Fitting a minibinder to the loops of a phosphatase domain

The target, a tyrosine specific protein phosphatases domain-containing protein, poses a problem of mixed chemistry. The site consists mostly of loops, where greasy phenylalanines and isoleucines alternate with lysines and histidines, next to a cluster of acidic side chains. A binder has to cover the nonpolar groups while leaving the polar ones with partners or access to water.

The target sequence is: MTKIKFPFIKHDEAHPIFEYDKIDDYILIGTNMCCQTHFDEELLDQEVNADISLEEERLDAAQGVKYFLWLPTADHTPSTQEQLKVGVDMIDSLVRQKIRMYIHCKNGHGRAPTLVSAYYIAQGLSVEEAIKKIQDKRSVIHLDQNQIDALDQFKKNFS

The starting minibinder, 65 residues long, is: GRRVRADVRVRQLGGSDEELIEVLEALAELIEEIIEEAPDGEEVDEYWYLRLPNIHVDLRIEITN

Folding the sequences together gives this model.
């Protein structure tokens, strides 16, 4: 077996590729490949200056980004109500300052869309409207029922 | 016959030219290994990546018959 000097990784279910979608003028959702060794330079060139991670499995190498928030959340679970509130408040502050942000978990399918949904709920959308707004731009998202239930609770608590 | 297609993106974000050359040599070794390990008559469609502090590589390699 040939030993290759550098740790090339084959993409599979455990190793996502780098991809993301623009959800609105300020919010991008994507995979954890933004921030493996430092925050992605092409994202910085697009003036994406904030990194918000829901991935508990890995701490981002966020060097280069101006704002970093880590809200560690187990895969297939919702962030806590308090984490959702902290995250929504940061997103709101960044949007008001016209700062673009990259919000991710591992694959950008569940945990990150849950937080962004909570932000739109705080802006006045229903749970269904918030999810649809994201799904229209990132068709691969899939929230588990416990994540949807947490959004219902968030709407009762904070909107 | 057998056809190989490799789409490669290499981005040097800093560091030395020597490190870049070593990464490119390793990439060539990886491609060679993928080709050698692909049995005759089998198709391959694989995506590989490398994320070093100063160098990012993306490879999509397809082998068709």
């Amino acid at each position: 077996m040939t030993k290759i000097k550098f740790p090339f990784i084959k993409h599979d279910e455990a190793h996502p590729i780098f991809e993301y979608d623009k959800i609105d003028d300020y919010i991008l959702i994507g995979t954890n490949m933004c921030c493996q060794t430092h925050f992605d330079e092409e994202l910085l060139d697009q003036e994406v200056n904030a990194d918000i991670s829901l991935e508990e499995e890995r701490l981002d190498a966020a060097q280069g980004v101006k704002y970093f928030l880590w809200l560690p959340t187990a895969d297939h679970t919702p962030s806590t109500q308090e984490q959702l509130k902290v995250g929504v408040d940061m997103i709101d502050s960044l949007v008001r300052q016209k700062i673009r942000m990259y919000i991710h978990c591992k694959n950008g399918h569940g945990r990150a869309p849950t937080l962004v949904s909570a932000y739109y709920i705080a802006q006045g959308l229903s749970v269904e409207e918030a999810i649809k707004k994201i799904q229209d731009k990132r068709s691969v998202i899939h929230l588990d029922q416990n994540q949807i239930d947490a959004l219902d609770q968030f709407k009762k608590n904070f909107s | 016959g057998r056809r190989v297609r490799a789409d490669v993106r290499v981005r040097q974000l800093g560091g030395s030219d020597e490190e870049l050359i070593e990464v490119l040599e390793a990439l060539a070794e990886l491609i060679e290994e993928i080709i050698e390990e692909a049995p005759d008559g089998e198709e391959v469609d694989e995506y590989w990546y490398l994320r070093l502090p100063n160098i990012h590589v993306d490879l999509r390699i397809e082998i068709t018959n």

All structures and binding outcomes here come from computation, and none has been measured.

In the starting model, the binder's second strand pairs with the target backbone at Ile9 and His11. Its helix and several strand residues cover target Phe6 and Phe8, while Arg9 and Arg11 on its first strand form salt bridges with target Glu42. Each candidate carries one substitution and is compared with the parent, meaning the best design so far.

Changing Glu33 to His, in the binder's helix, leaves predicted binding on par with the parent. The glutamate only grazes target Met1, Thr2 and Ile4, whereas the histidine rests against Met1. Trading a charge for a ring seems to matter little beside the end of the target chain, and Glu33 stays.

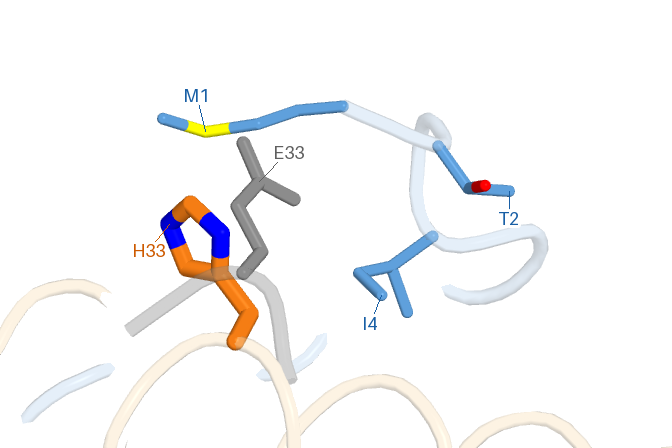
Glu33 to His near target Met1, Thr2 and Ile4, with the old side chain in gray, the new one in orange and target residues in blue. These views use one predicted model apiece and draw its polar contacts as dashes; the description keeps to bonds found in a majority of the models.

The predicted effect of Leu50 to Phe, on the second strand, is that binding gets weaker. Leucine nestles against target Phe6, Pro7 and Phe8, but the candidate yields no reliable bound arrangement, so its contacts are unknown. A rigid aromatic ring may simply be too bulky here. Leu50 is kept.

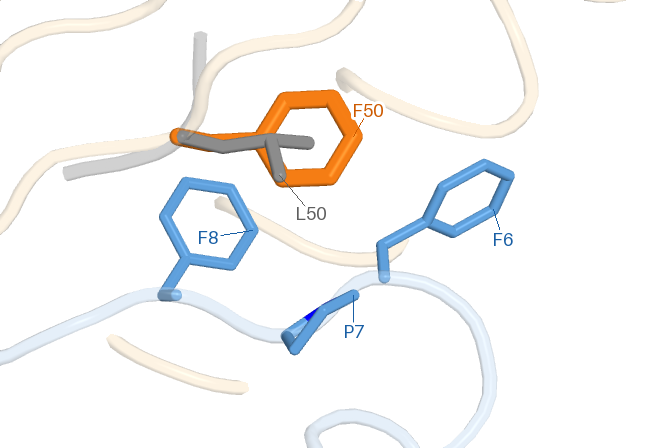
Leu50 to Phe beside target Phe6, Pro7 and Phe8.

Replacing Tyr47 with Gln, on the same strand, is predicted to make binding much tighter. Both residues form a backbone hydrogen bond with target His11 and lie against it. Glutamine gives up the tyrosine's contact with target Ile17, and binder Tyr49 now also touches His11. A slimmer, flexible polar side chain may let the strand settle more comfortably beside the histidine. This candidate becomes the parent.

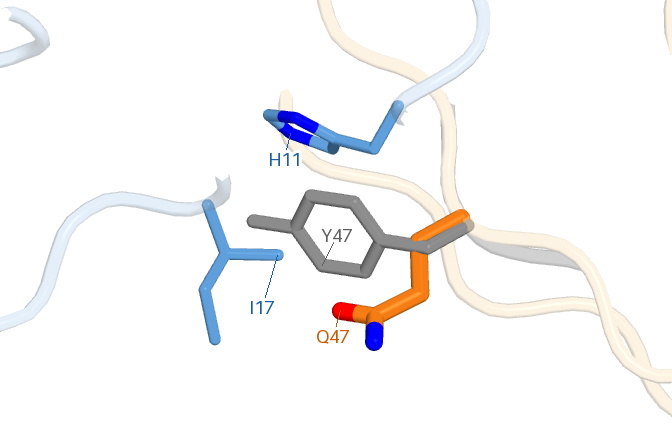
Tyr47 to Gln beside target His11 and Ile17.

Arg11 to Tyr, on the first strand, is expected to weaken binding greatly. In the current parent, the arginine forms a salt bridge with target Asp40, while the tyrosine instead leans on Glu41. Binder Arg9 picks up Asp40 and Gln47 reaches target Ile17, apparently without making up the loss. Removing a positive charge from an acidic neighborhood is the probable cost, and Arg11 stays.

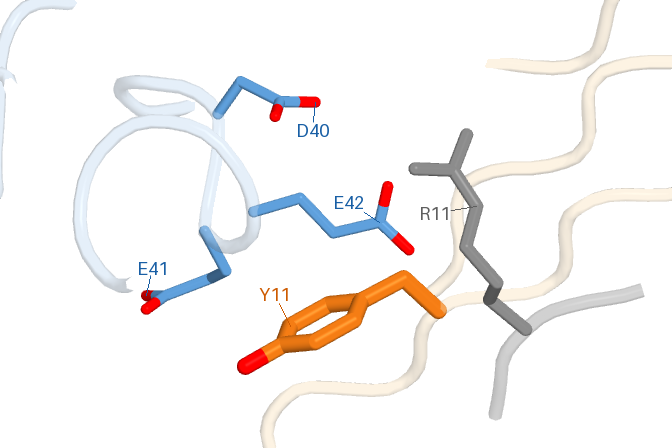
Arg11 to Tyr near target Asp40, Glu41 and Glu42.

Swapping Arg51 for Met, on the second strand, leaves the binder's predicted hold much looser. Arginine lies against target Gln36, and methionine keeps that contact while adding target Met33. The contacts do not explain the drop, though losing a positive, water-friendly group may contribute. The parent is unchanged.

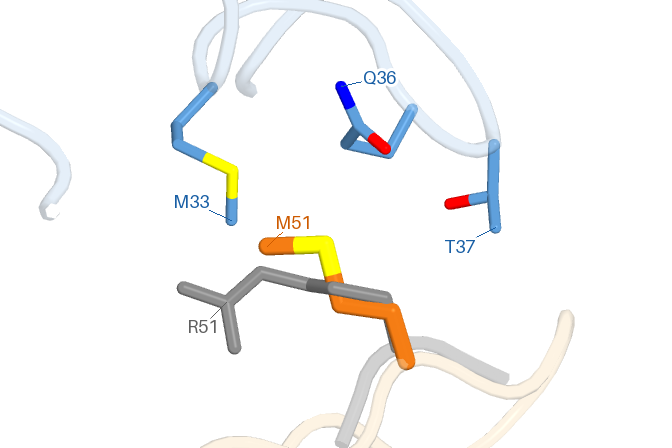
Arg51 to Met near target Met33, Gln36 and Thr37.

With Leu13 changed to Phe, in the loop after the first strand, the candidate ranks above the parent for predicted binding. The parent's leucine only brushes target His38 and Glu41, whereas phenylalanine sits against both. Its broad ring plausibly fills the gap, meeting the histidine and the carbon stem of the glutamate. Phe13 joins Gln47 in the new parent.

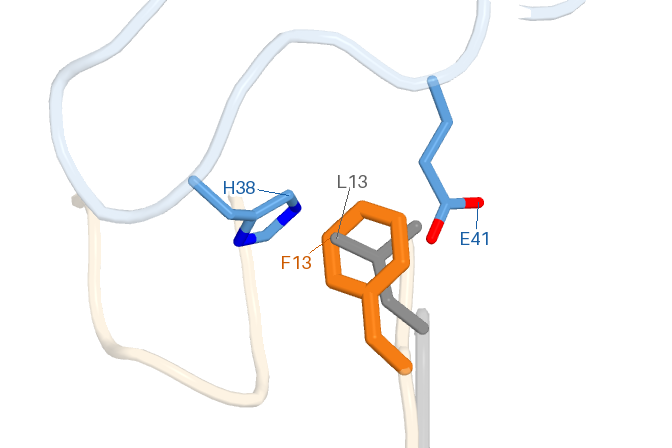
Leu13 to Phe beside target His38 and Glu41.

Turning Tyr49 into Val, on the second strand, makes the binder far inferior to the parent in modelled binding. Tyrosine spans target Ile9, His11, His15 and Met33. Valine preserves the backbone hydrogen bond to Ile9 but packs only against Met33. Binder Gln47 also shifts from His11 to Ile17, and binder His56 loses target His38. Valine suits strands in general, yet seems too short to cover this surface, so Tyr49 remains.

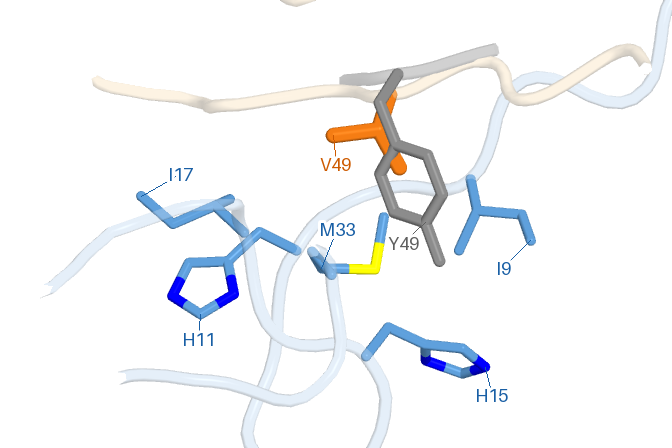
Tyr49 to Val among target Ile9, His11, His15, Ile17 and Met33.

Gln12 to Arg, on the first strand, makes computed binding neither stronger nor weaker. Neither side chain keeps a lasting contact with the target, so the added charge has no evident partner. A hydrogen bond between binder Glu33 and target Thr2 disappears at no apparent cost. The substitution is not adopted.

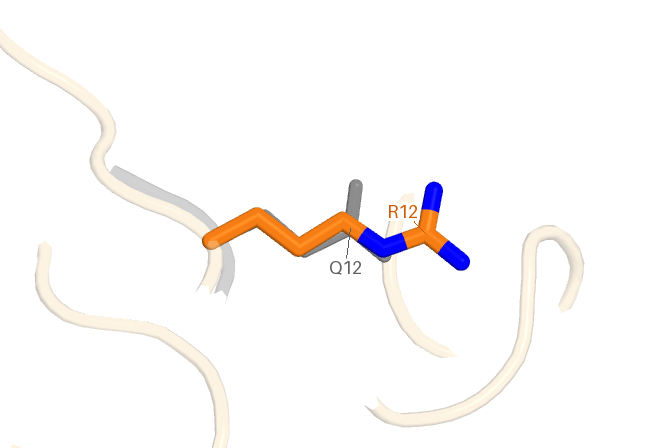
Gln12 to Arg, with no target residue close enough to draw.

Changing Val23 to Phe, in the helix, is predicted to make binding weaker. Both residues touch target Phe6, but contacts elsewhere rearrange. Binder Arg11 gains target Phe18 and a salt bridge with Glu42, and binder Gln12 hydrogen-bonds to His38. Meanwhile, binder Phe13 loses both His38 and Glu41, and Glu33 loses its hydrogen bond to target Thr2. The larger ring may nudge the whole binder out of position. Val23 stays.

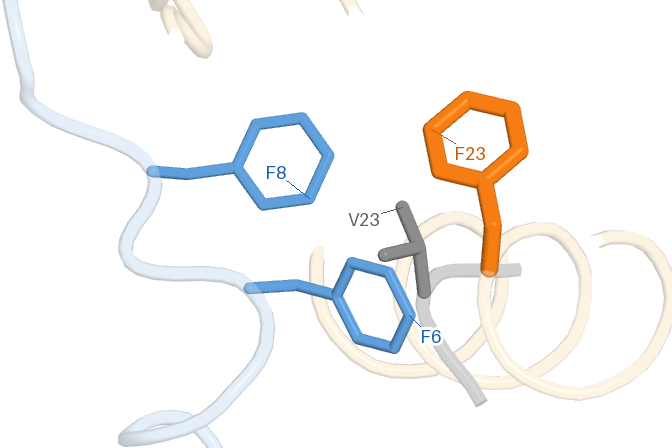
Val23 to Phe near target Phe6 and Phe8.

Asn54 to Asp, in the loop after the second strand, is expected to leave binding about as it is. Neither residue engages the target consistently, which may be why the negative charge is tolerated. Binder Glu33 lets go of target Thr2, again suggesting that this contact is dispensable. The parent keeps Asn54.

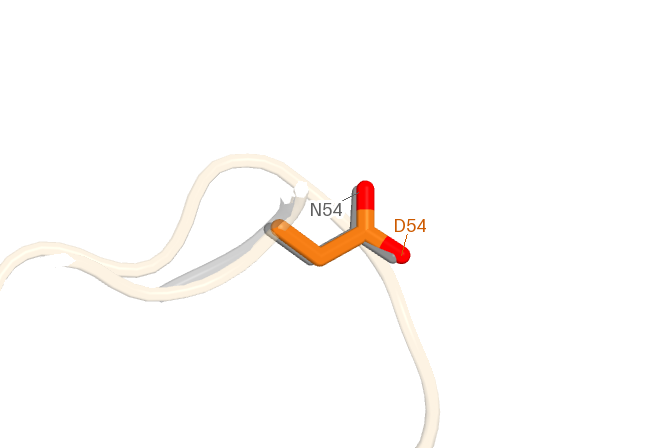
Asn54 to Asp, with no target residue close enough to draw.

Returning Gln47 to Tyr, now with Phe13 present, loosens the modelled hold on the target. Tyrosine keeps the backbone bond and packing at target His11 and regains Ile17, while binder His56 loses its contact with target His38. Glutamine is thus preferred in both backgrounds, so reaching Ile17 does not appear valuable in itself. Gln47 is retained.

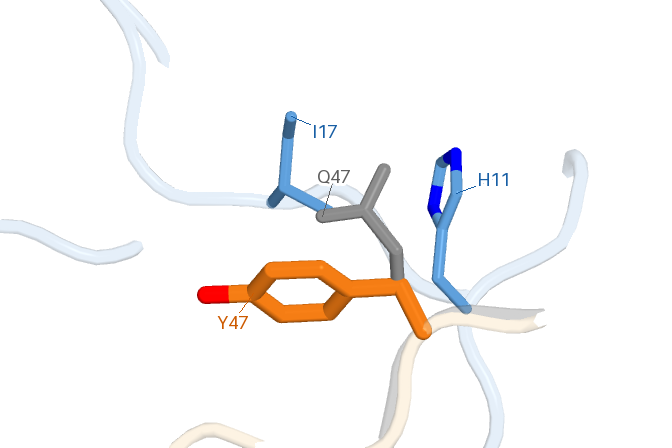
Gln47 to Tyr beside target His11 and Ile17.

With Phe13 changed to Lys, the candidate ranks far below the parent for predicted binding. Lysine lies along target Glu41 and forms a salt bridge with it, but abandons His38. New contacts from binder Arg11 to target Glu42, Gln47 to Ile17 and His56 to His38 do not rescue it. Together with the leucine result, this suggests that covering His38 with a ring is worth more than an exposed ion pair, for which water competes. Phe13 stays.

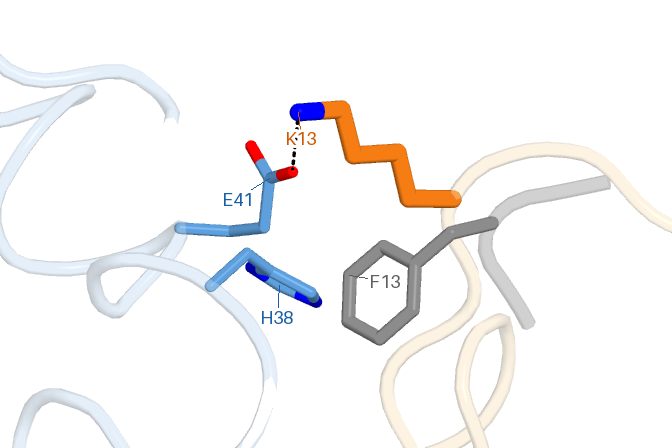
Phe13 to Lys beside target His38 and Glu41.

Pro53 to Arg, in the loop after the second strand, makes predicted binding far poorer than the parent's. Proline makes only glancing contact with target Thr37 and His38, and the candidate has no trustworthy bound model to inspect. Since proline restricts the backbone, its role may be to shape the loop. It is kept.

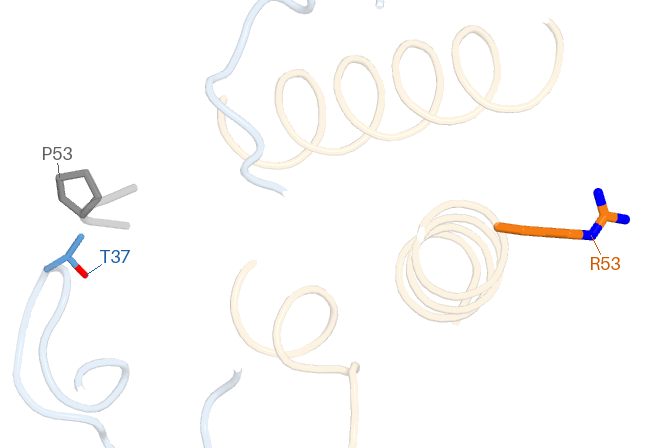
Pro53 to Arg near target Thr37, with the candidate laid onto the parent's pose.

The computed effect of Arg11 to Trp is a drop in binding. The salt bridge with target Asp40 gives way to a hydrogen bond with Glu42, and binder Glu33 separates from target Thr2. Like tyrosine before it, tryptophan can donate a hydrogen bond but carries no charge, which supports the idea that this acidic patch prefers a cation. Arg11 remains.

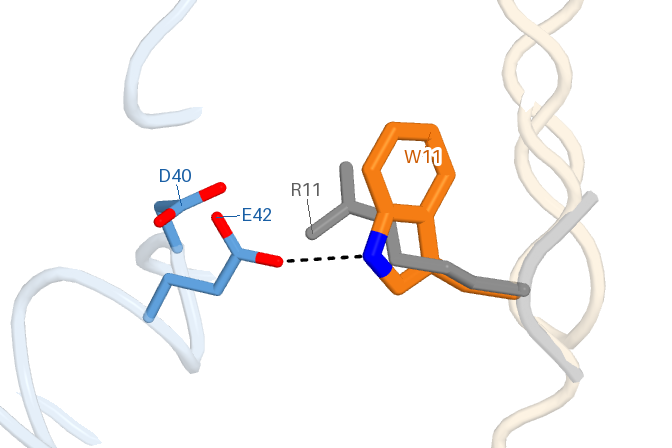
Arg11 to Trp near target Asp40 and Glu42.

Exchanging Ile34 for Leu, in the helix, makes little difference to modelled binding. Isoleucine scarcely reaches target Met1, leucine has no persistent partner, and neighboring Glu33 stops resting on target Thr2. These two similar side chains seem interchangeable at the edge of the interface, and the parent stands.

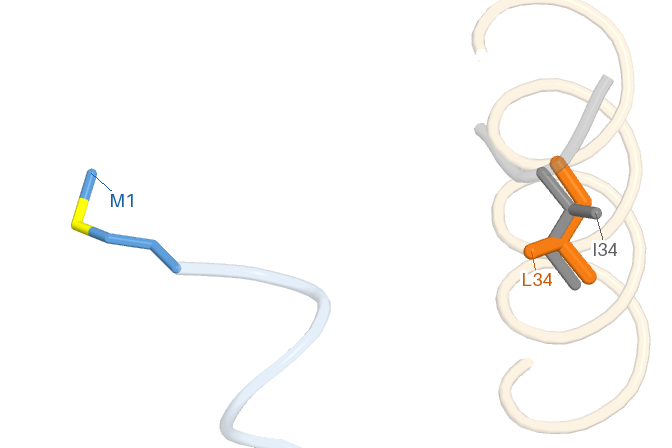
Ile34 to Leu near target Met1.

Leu50 to Arg is expected to weaken binding. Arginine still lies against target Pro7 and Phe8 and adds a hydrogen bond to the Pro7 backbone, but it loses Phe6. Binder Glu22 and Val23 also leave Phe6, and the salt bridge from Glu22 to target Lys5 breaks. A long, charged side chain probably disrupts this nonpolar cluster, so Leu50 stays.

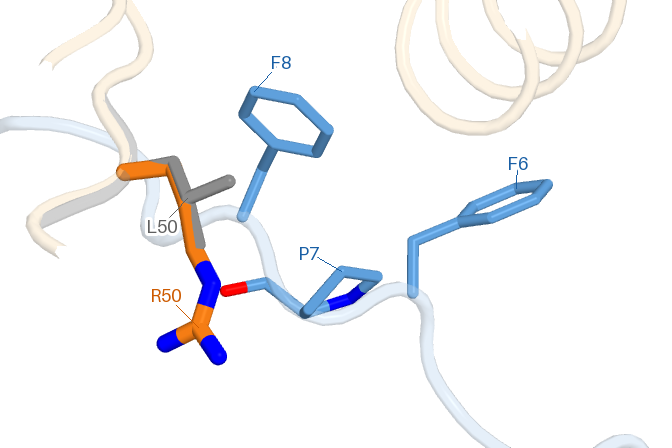
Leu50 to Arg beside target Phe6, Pro7 and Phe8.

Changing Leu50 to Tyr leaves the predicted hold much looser. Tyrosine touches target Pro7 and Phe8 but misses Phe6, while binder Gln47 gains target Ile17 and Glu33 loses Thr2. All three replacements for this leucine are larger and fare worse, which points to a snug space suited to a compact aliphatic group. The substitution is dropped.

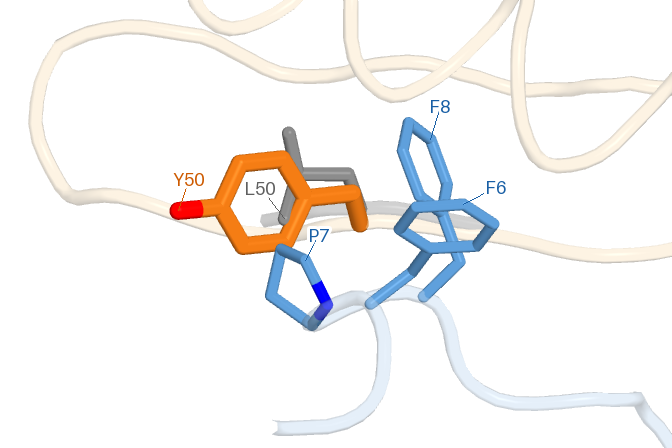
Leu50 to Tyr beside target Phe6, Pro7 and Phe8.

The best design overall carries Tyr47 to Gln and Leu13 to Phe. It is predicted to bind far better than the starting design, and its interface is modelled with confidence.

Its sequence is: GRRVRADVRVRQFGGSDEELIEVLEALAELIEEIIEEAPDGEEVDEQWYLRLPNIHVDLRIEITN

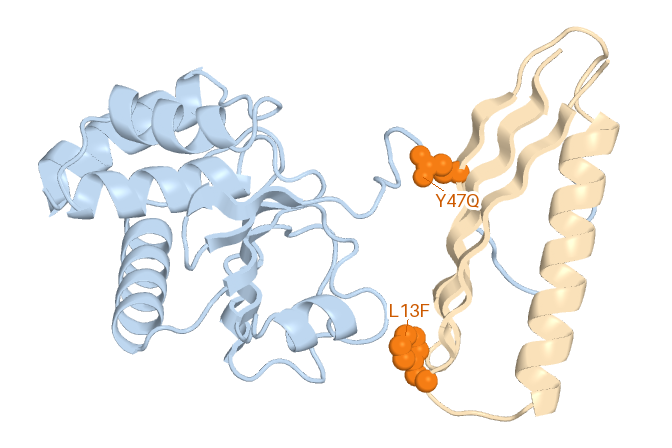
The final complex, with the target in pale blue, the binder in pale orange and the side chains that differ from the start as orange spheres.

For this target, the predictions favor a binder strand that pairs with the backbone of target Ile9 and His11, carrying a slim, polar Gln47 and a broad, aromatic Tyr49. Beside target Phe6 and Phe8 they favor compact nonpolar side chains, Leu50 and Val23. Binder Ala26, Leu27, Leu30, Trp48, Leu52 and Val57 complete that cover, and Glu22 and Glu46 pair with target Lys5 and Lys10, although none of these was varied.

Toward the acidic end of the site, the predictions favor the ring of binder Phe13 against target His38 and Glu41, and the positive charge of Arg11 by target Asp40, with Arg9 meeting Glu42. They also favor keeping binder Arg51 and Pro53, for less clear reasons, while positions 12, 33, 34 and 54 tolerate the changes tried. They argue against extra bulk at binder positions 23, 47 and 50, a short side chain at 49, a neutral ring at 11, and trading the ring at 13 for a salt bridge.